# A minibinder for a bacterial NlpC/P60 domain-containing protein

Target sequence: MWGGNSAKGCDCSGFVQTVYKANGIQLPRDARQQALKGKQIIPADDFSNVEPGDLLFFGTGNRITHVGLSLGGYRFIHQDSEVRLSSFDEHDPDFSAYRKRTFKRIQRILK

Starting binder: MSLEEQEKKLKELKKKEKEIEDPEQRKDFKRDLKIAEDLFKIAKKLEKKKGKSRRDREVKTLIPLIARLIPVMYKQYLNQ

However plausible they seem, the structures and binding effects described here were computed, not measured.

## 1. L69H

L69H was predicted to destabilize the complex. Leu69, in the binder's third helix, had rested against target Thr18 and Ala22, which histidine only grazed, and three other binder residues lost contacts. A flat, polar ring probably fitted this helical surface less well than leucine.

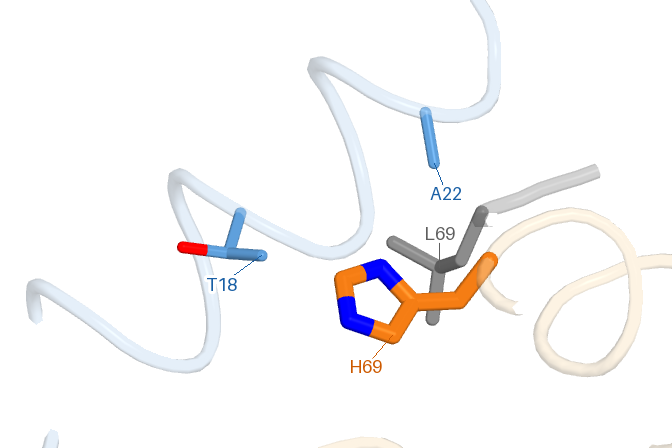
L69H beside target Thr18 and Ala22, with the old side chain gray, the new one orange and target residues blue. Throughout, dashed lines are the polar contacts of just the one model drawn; the description keeps to bonds found in a majority of the models.

## 2. E58Y/Y77W

By the score, E58Y/Y77W was inferior to the starting design. In helix 3, Glu58 had lain against target Leu71 and Arg75, forming a salt bridge with the latter; tyrosine merely brushed Leu71. Trp77 lost its predecessor's faint contact with target Lys21, and the binder shifted. The missing charge pair may have mattered, but the substitutions were not separated.

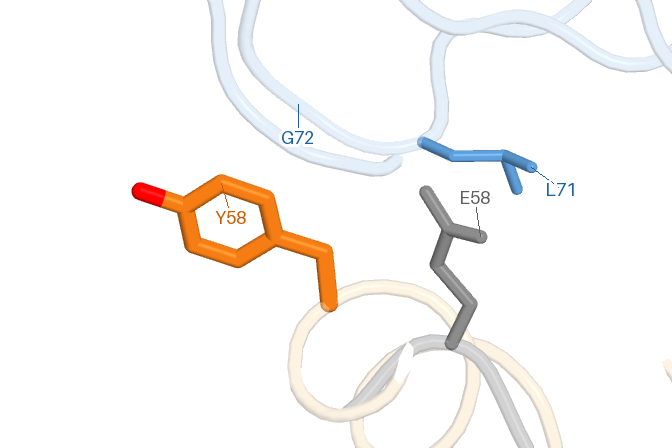
E58Y near target Leu71 and Gly72, with the old binder superimposed on the new pose.

## 3. N79G

N79G was predicted to stabilize the complex and became the best design so far. Neither residue at this position in the binder's tail made steady target contact, and binder Arg55 lost a salt bridge to target Asp92. The contacts did not explain the gain.

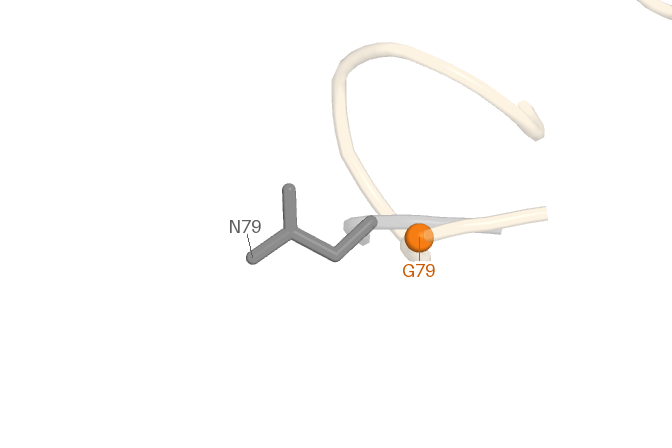
N79G, with no target residue near enough to be drawn.

## 4. I35L/I42R

I35L/I42R was far inferior by the score, and the mutant could not be placed reliably on the target. In helix 2, Ile35 had covered target Phe15 and Thr18, while Ile42 met target Ile77, Val83 and Leu85. Forcing a charge into that hydrophobic patch was a plausible cause, although I35L may have contributed.

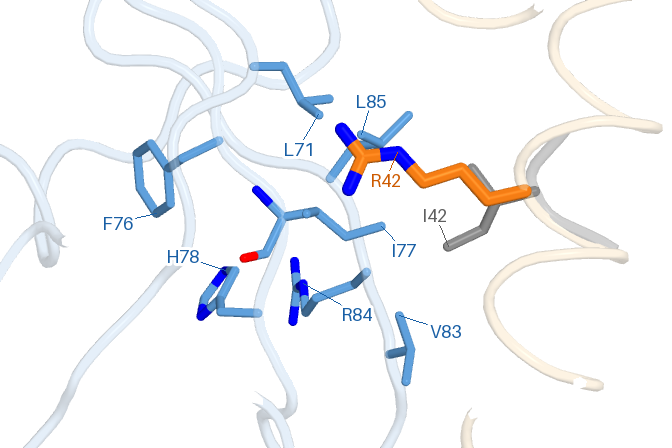
I42R near target Ile77, Val83, Arg84 and Leu85, with the mutant superimposed on the earlier design's pose.

## 5. E58N

E58N was predicted to destabilize the complex greatly, leaving its arrangement uncertain. Asparagine is shorter than glutamate and cannot form a salt bridge with target Arg75. Together with the tyrosine mutant, this suggested that the position needed its negative charge.

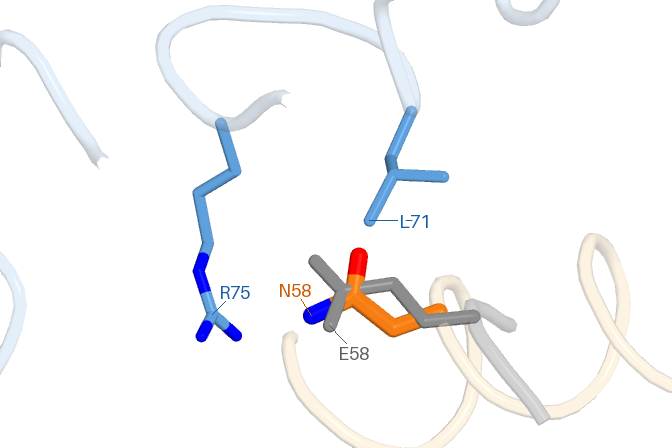
E58N beside target Leu71 and Arg75.

## 6. D38Q

The D38Q mutant was inferior by the score. Aspartate and glutamine both leaned on target Val83 from helix 2, so the contacts gave no clear reason why the longer, neutral side chain fared worse.

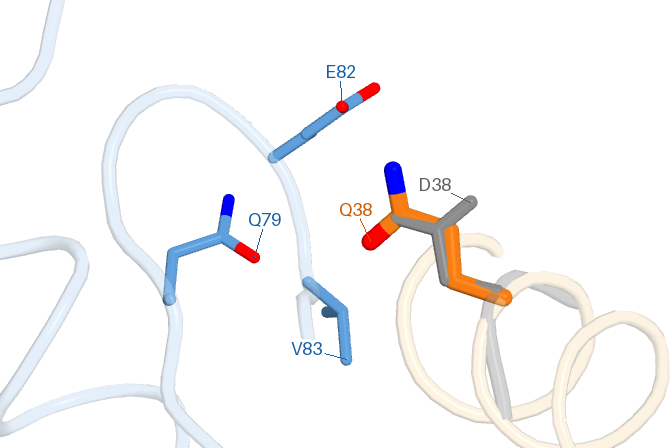
D38Q near target Gln79, Glu82 and Val83.

## 7. L65H

For L65H, the prediction was a strongly destabilized complex. Leu65 in helix 3 had packed against target Val19, whereas histidine only skimmed target Asn23. Binder Leu62 gained contact with target Leu71, but binder Asp32 stopped packing against target Thr18. The valine apparently needed a nonpolar partner.

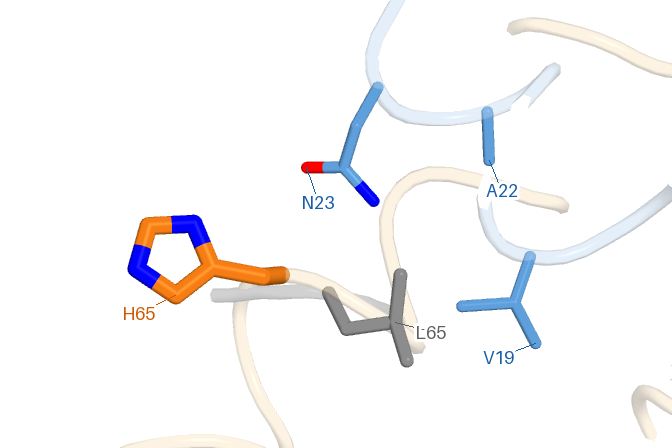
L65H near target Val19, Ala22 and Asn23.

## 8. I42M

I42M proved far inferior by the score. Methionine kept isoleucine's contacts with target Ile77, Val83 and Leu85 and added Arg84. Binder Arg31 gained a hydrogen bond to target Thr18 but approached the like-charged Lys21. The contacts hardly explained so large a loss; perhaps the patch preferred a compact, branched side chain to a long, flexible one.

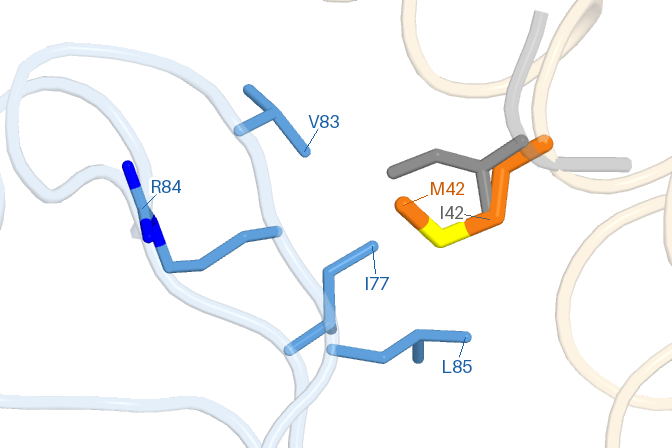
I42M against target Ile77, Val83, Arg84 and Leu85.

## 9. D32N/Q80N

D32N/Q80N was predicted to destabilize the complex severely. Asn32 in helix 2 kept aspartate's hydrogen bond to target Thr18, but lost the packing there and the salt bridge to target Lys21. Binder Ile42 also left target Ile77. The terminal residue 80 made no steady contact in either form, making position 32 the likelier cause.

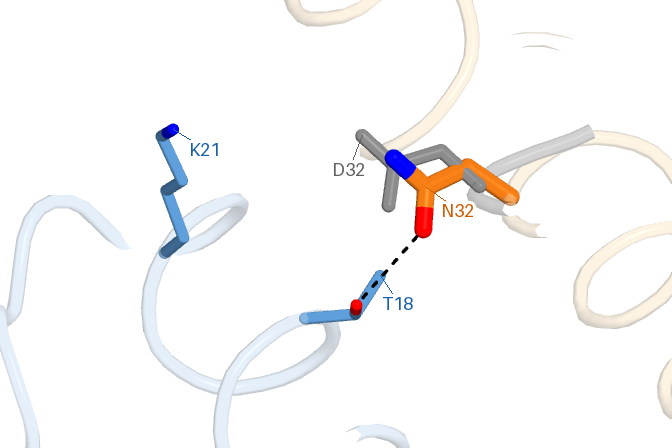
D32N beside target Thr18 and Lys21.

## 10. D32E/L46F

By the score, D32E/L46F was inferior to the best design so far. Glu32 preserved the salt bridge to target Lys21 and the packing against Thr18, but not the hydrogen bond. Further along helix 2, Phe46 met target Leu85 as leucine had, while Ile42 again lost target Ile77. Either enlargement could have been responsible, though only aspartate had supplied both polar interactions at position 32.

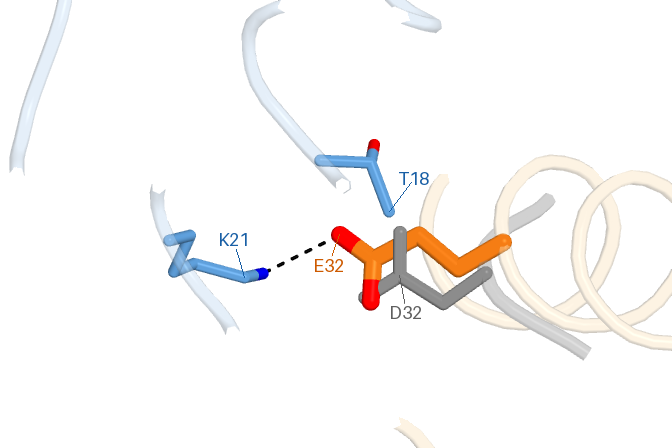
D32E beside target Thr18 and Lys21.

## 11. L39V/L65K

A large predicted destabilization followed L39V/L65K, and no dependable binding geometry emerged. Leu39 in helix 2 had touched target Phe15, and Leu65 target Val19. Valine shortened one hydrophobic side chain and lysine put a charge in place of the other; either could have disrupted the packing.

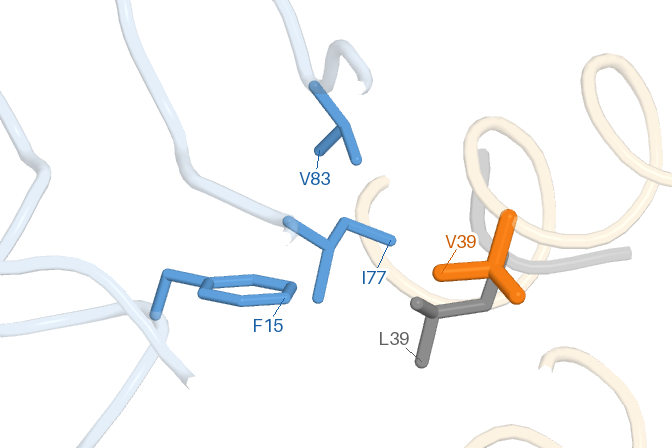
L39V near target Phe15, Ile77 and Val83.

## 12. L69F

L69F was far inferior by the score and yielded no trustworthy pose. Phenylalanine is hydrophobic, like the leucine that had lain against target Thr18 and Ala22. Ring shape and bulk, rather than polarity alone, therefore seemed to be the difficulty here.

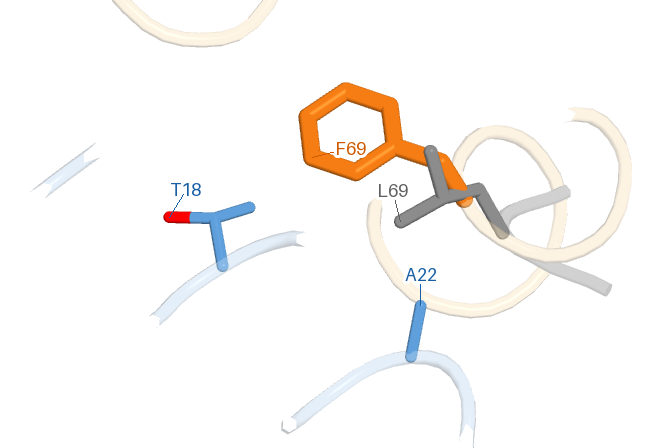
L69F beside target Thr18 and Ala22.

## 13. R31W/R54S

R31W/R54S was predicted to stabilize the complex and was carried forward alongside N79G. Arg31 in helix 2 had sat near the like-charged target Arg29. Tryptophan instead lay against target Asp11 and Gly14 and hydrogen-bonded to Thr18. Loop residue 54 made no steady contact before or after, but binder Arg55 gained salt bridges to target Asp92 and Asp94, and binder Thr61 reached target Leu71. Exchanging repulsion for packing probably helped, though R31W was never tested alone.

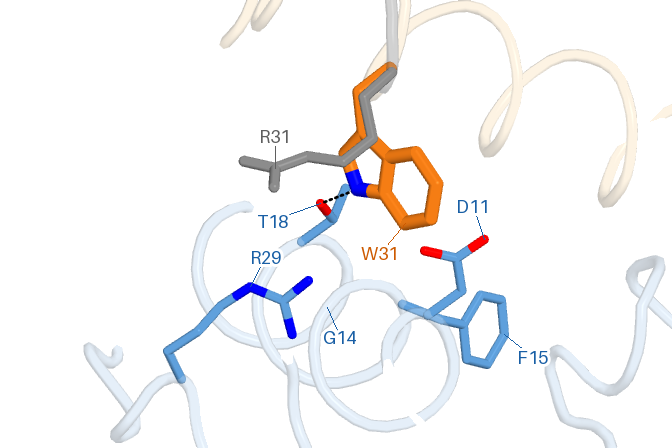
R31W among target Asp11, Gly14, Phe15, Thr18 and Arg29.

## 14. L69Y/Y77E

L69Y/Y77E was predicted to destabilize the complex greatly. Tyr69 lost leucine's contact with target Thr18 and scarcely reached Ala22, while Glu77 lost tyrosine's hydrogen bond to target Lys21. The binder shifted, and its Gln76 also let go of Lys21. The result matched those of the other rings at position 69, although Y77E may have shared the blame.

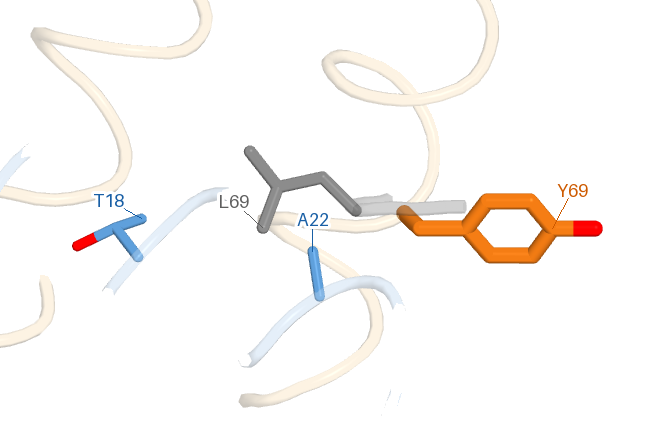
L69Y beside target Thr18 and Ala22.

## 15. I35K/R55F

Superior by the score, I35K/R55F became the best design so far. Lys35 retained isoleucine's packing against target Phe15 and Thr18, reached Val83 and hydrogen-bonded to Gln79, as suits a long hydrocarbon stem with a polar tip. Phe55 gave up arginine's two salt bridges, but replaced a like-charge approach to target Arg75 with packing against Arg75 and Leu85. Binder Ile42 meanwhile lost Leu85, and binder Leu39 gained target Ile77. Either substitution could have driven the improvement.

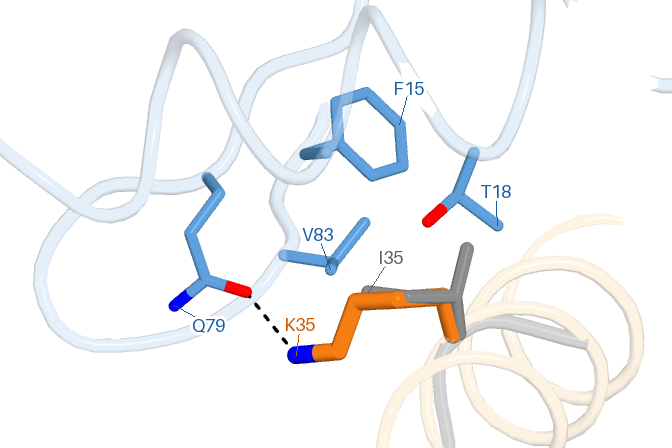
I35K among target Phe15, Thr18, Gln79 and Val83.

## 16. D28E

D28E left the score essentially unchanged and was not kept. Binder Asp28 had made no steady target contact, and the longer glutamate only grazed target Gly4 and Asn5. Binder Trp31 also reached Gly4, but these peripheral contacts seemed to add little.

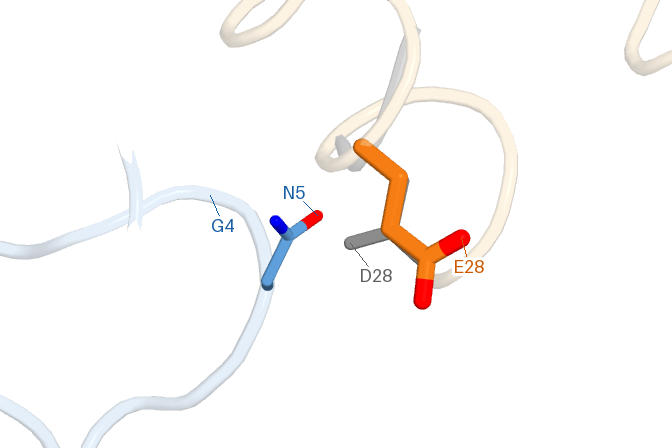
D28E near target Gly4 and Asn5.

## The final design

The best design overall carried R31W/I35K/R54S/R55F/N79G. It was far superior to the start by the score, and its interface was predicted with confidence.

Final binder: MSLEEQEKKLKELKKKEKEIEDPEQRKDFKWDLKKAEDLFKIAKKLEKKKGKSSFDREVKTLIPLIARLIPVMYKQYLGQ

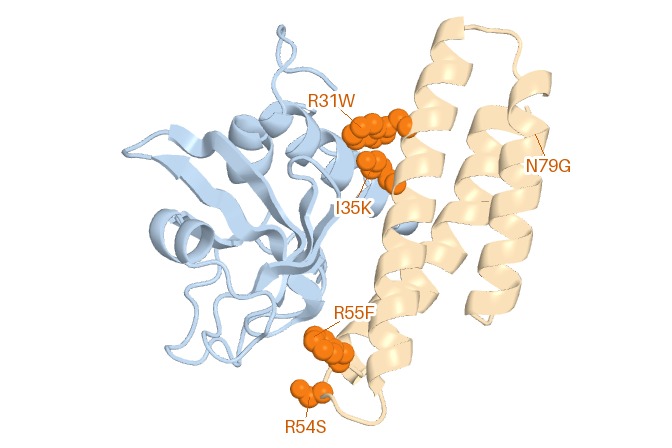
The final complex, with the target pale blue, the binder pale orange and side chains that differ from the start as orange spheres.

## What the target wanted

The predictions favored an aliphatic core on the binder: Leu39 against target Phe15 and Ile77, Ile42 against Ile77 and Val83, Leu65 against Val19, and Leu69 against Thr18 and Ala22. Around it they favored Asp32, paired with target Thr18 and Lys21, Glu58, paired with target Arg75, and Asp38 beside target Val83.

Where binder arginines had faced target arginines, aromatic side chains did well, with Trp31 lying over target Asp11 and Gly14 and Phe55 against Arg75 and Leu85. Position 35 accommodated a lysine that both packed and reached target Gln79. Each of these three arrived with a second substitution, so its individual worth remained uncertain.

The changes to avoid, by the same predictions, were rings at binder position 69, polar or charged residues at 65, long flexible side chains at 42, and loss of the negative charge at 32, 38 or 58.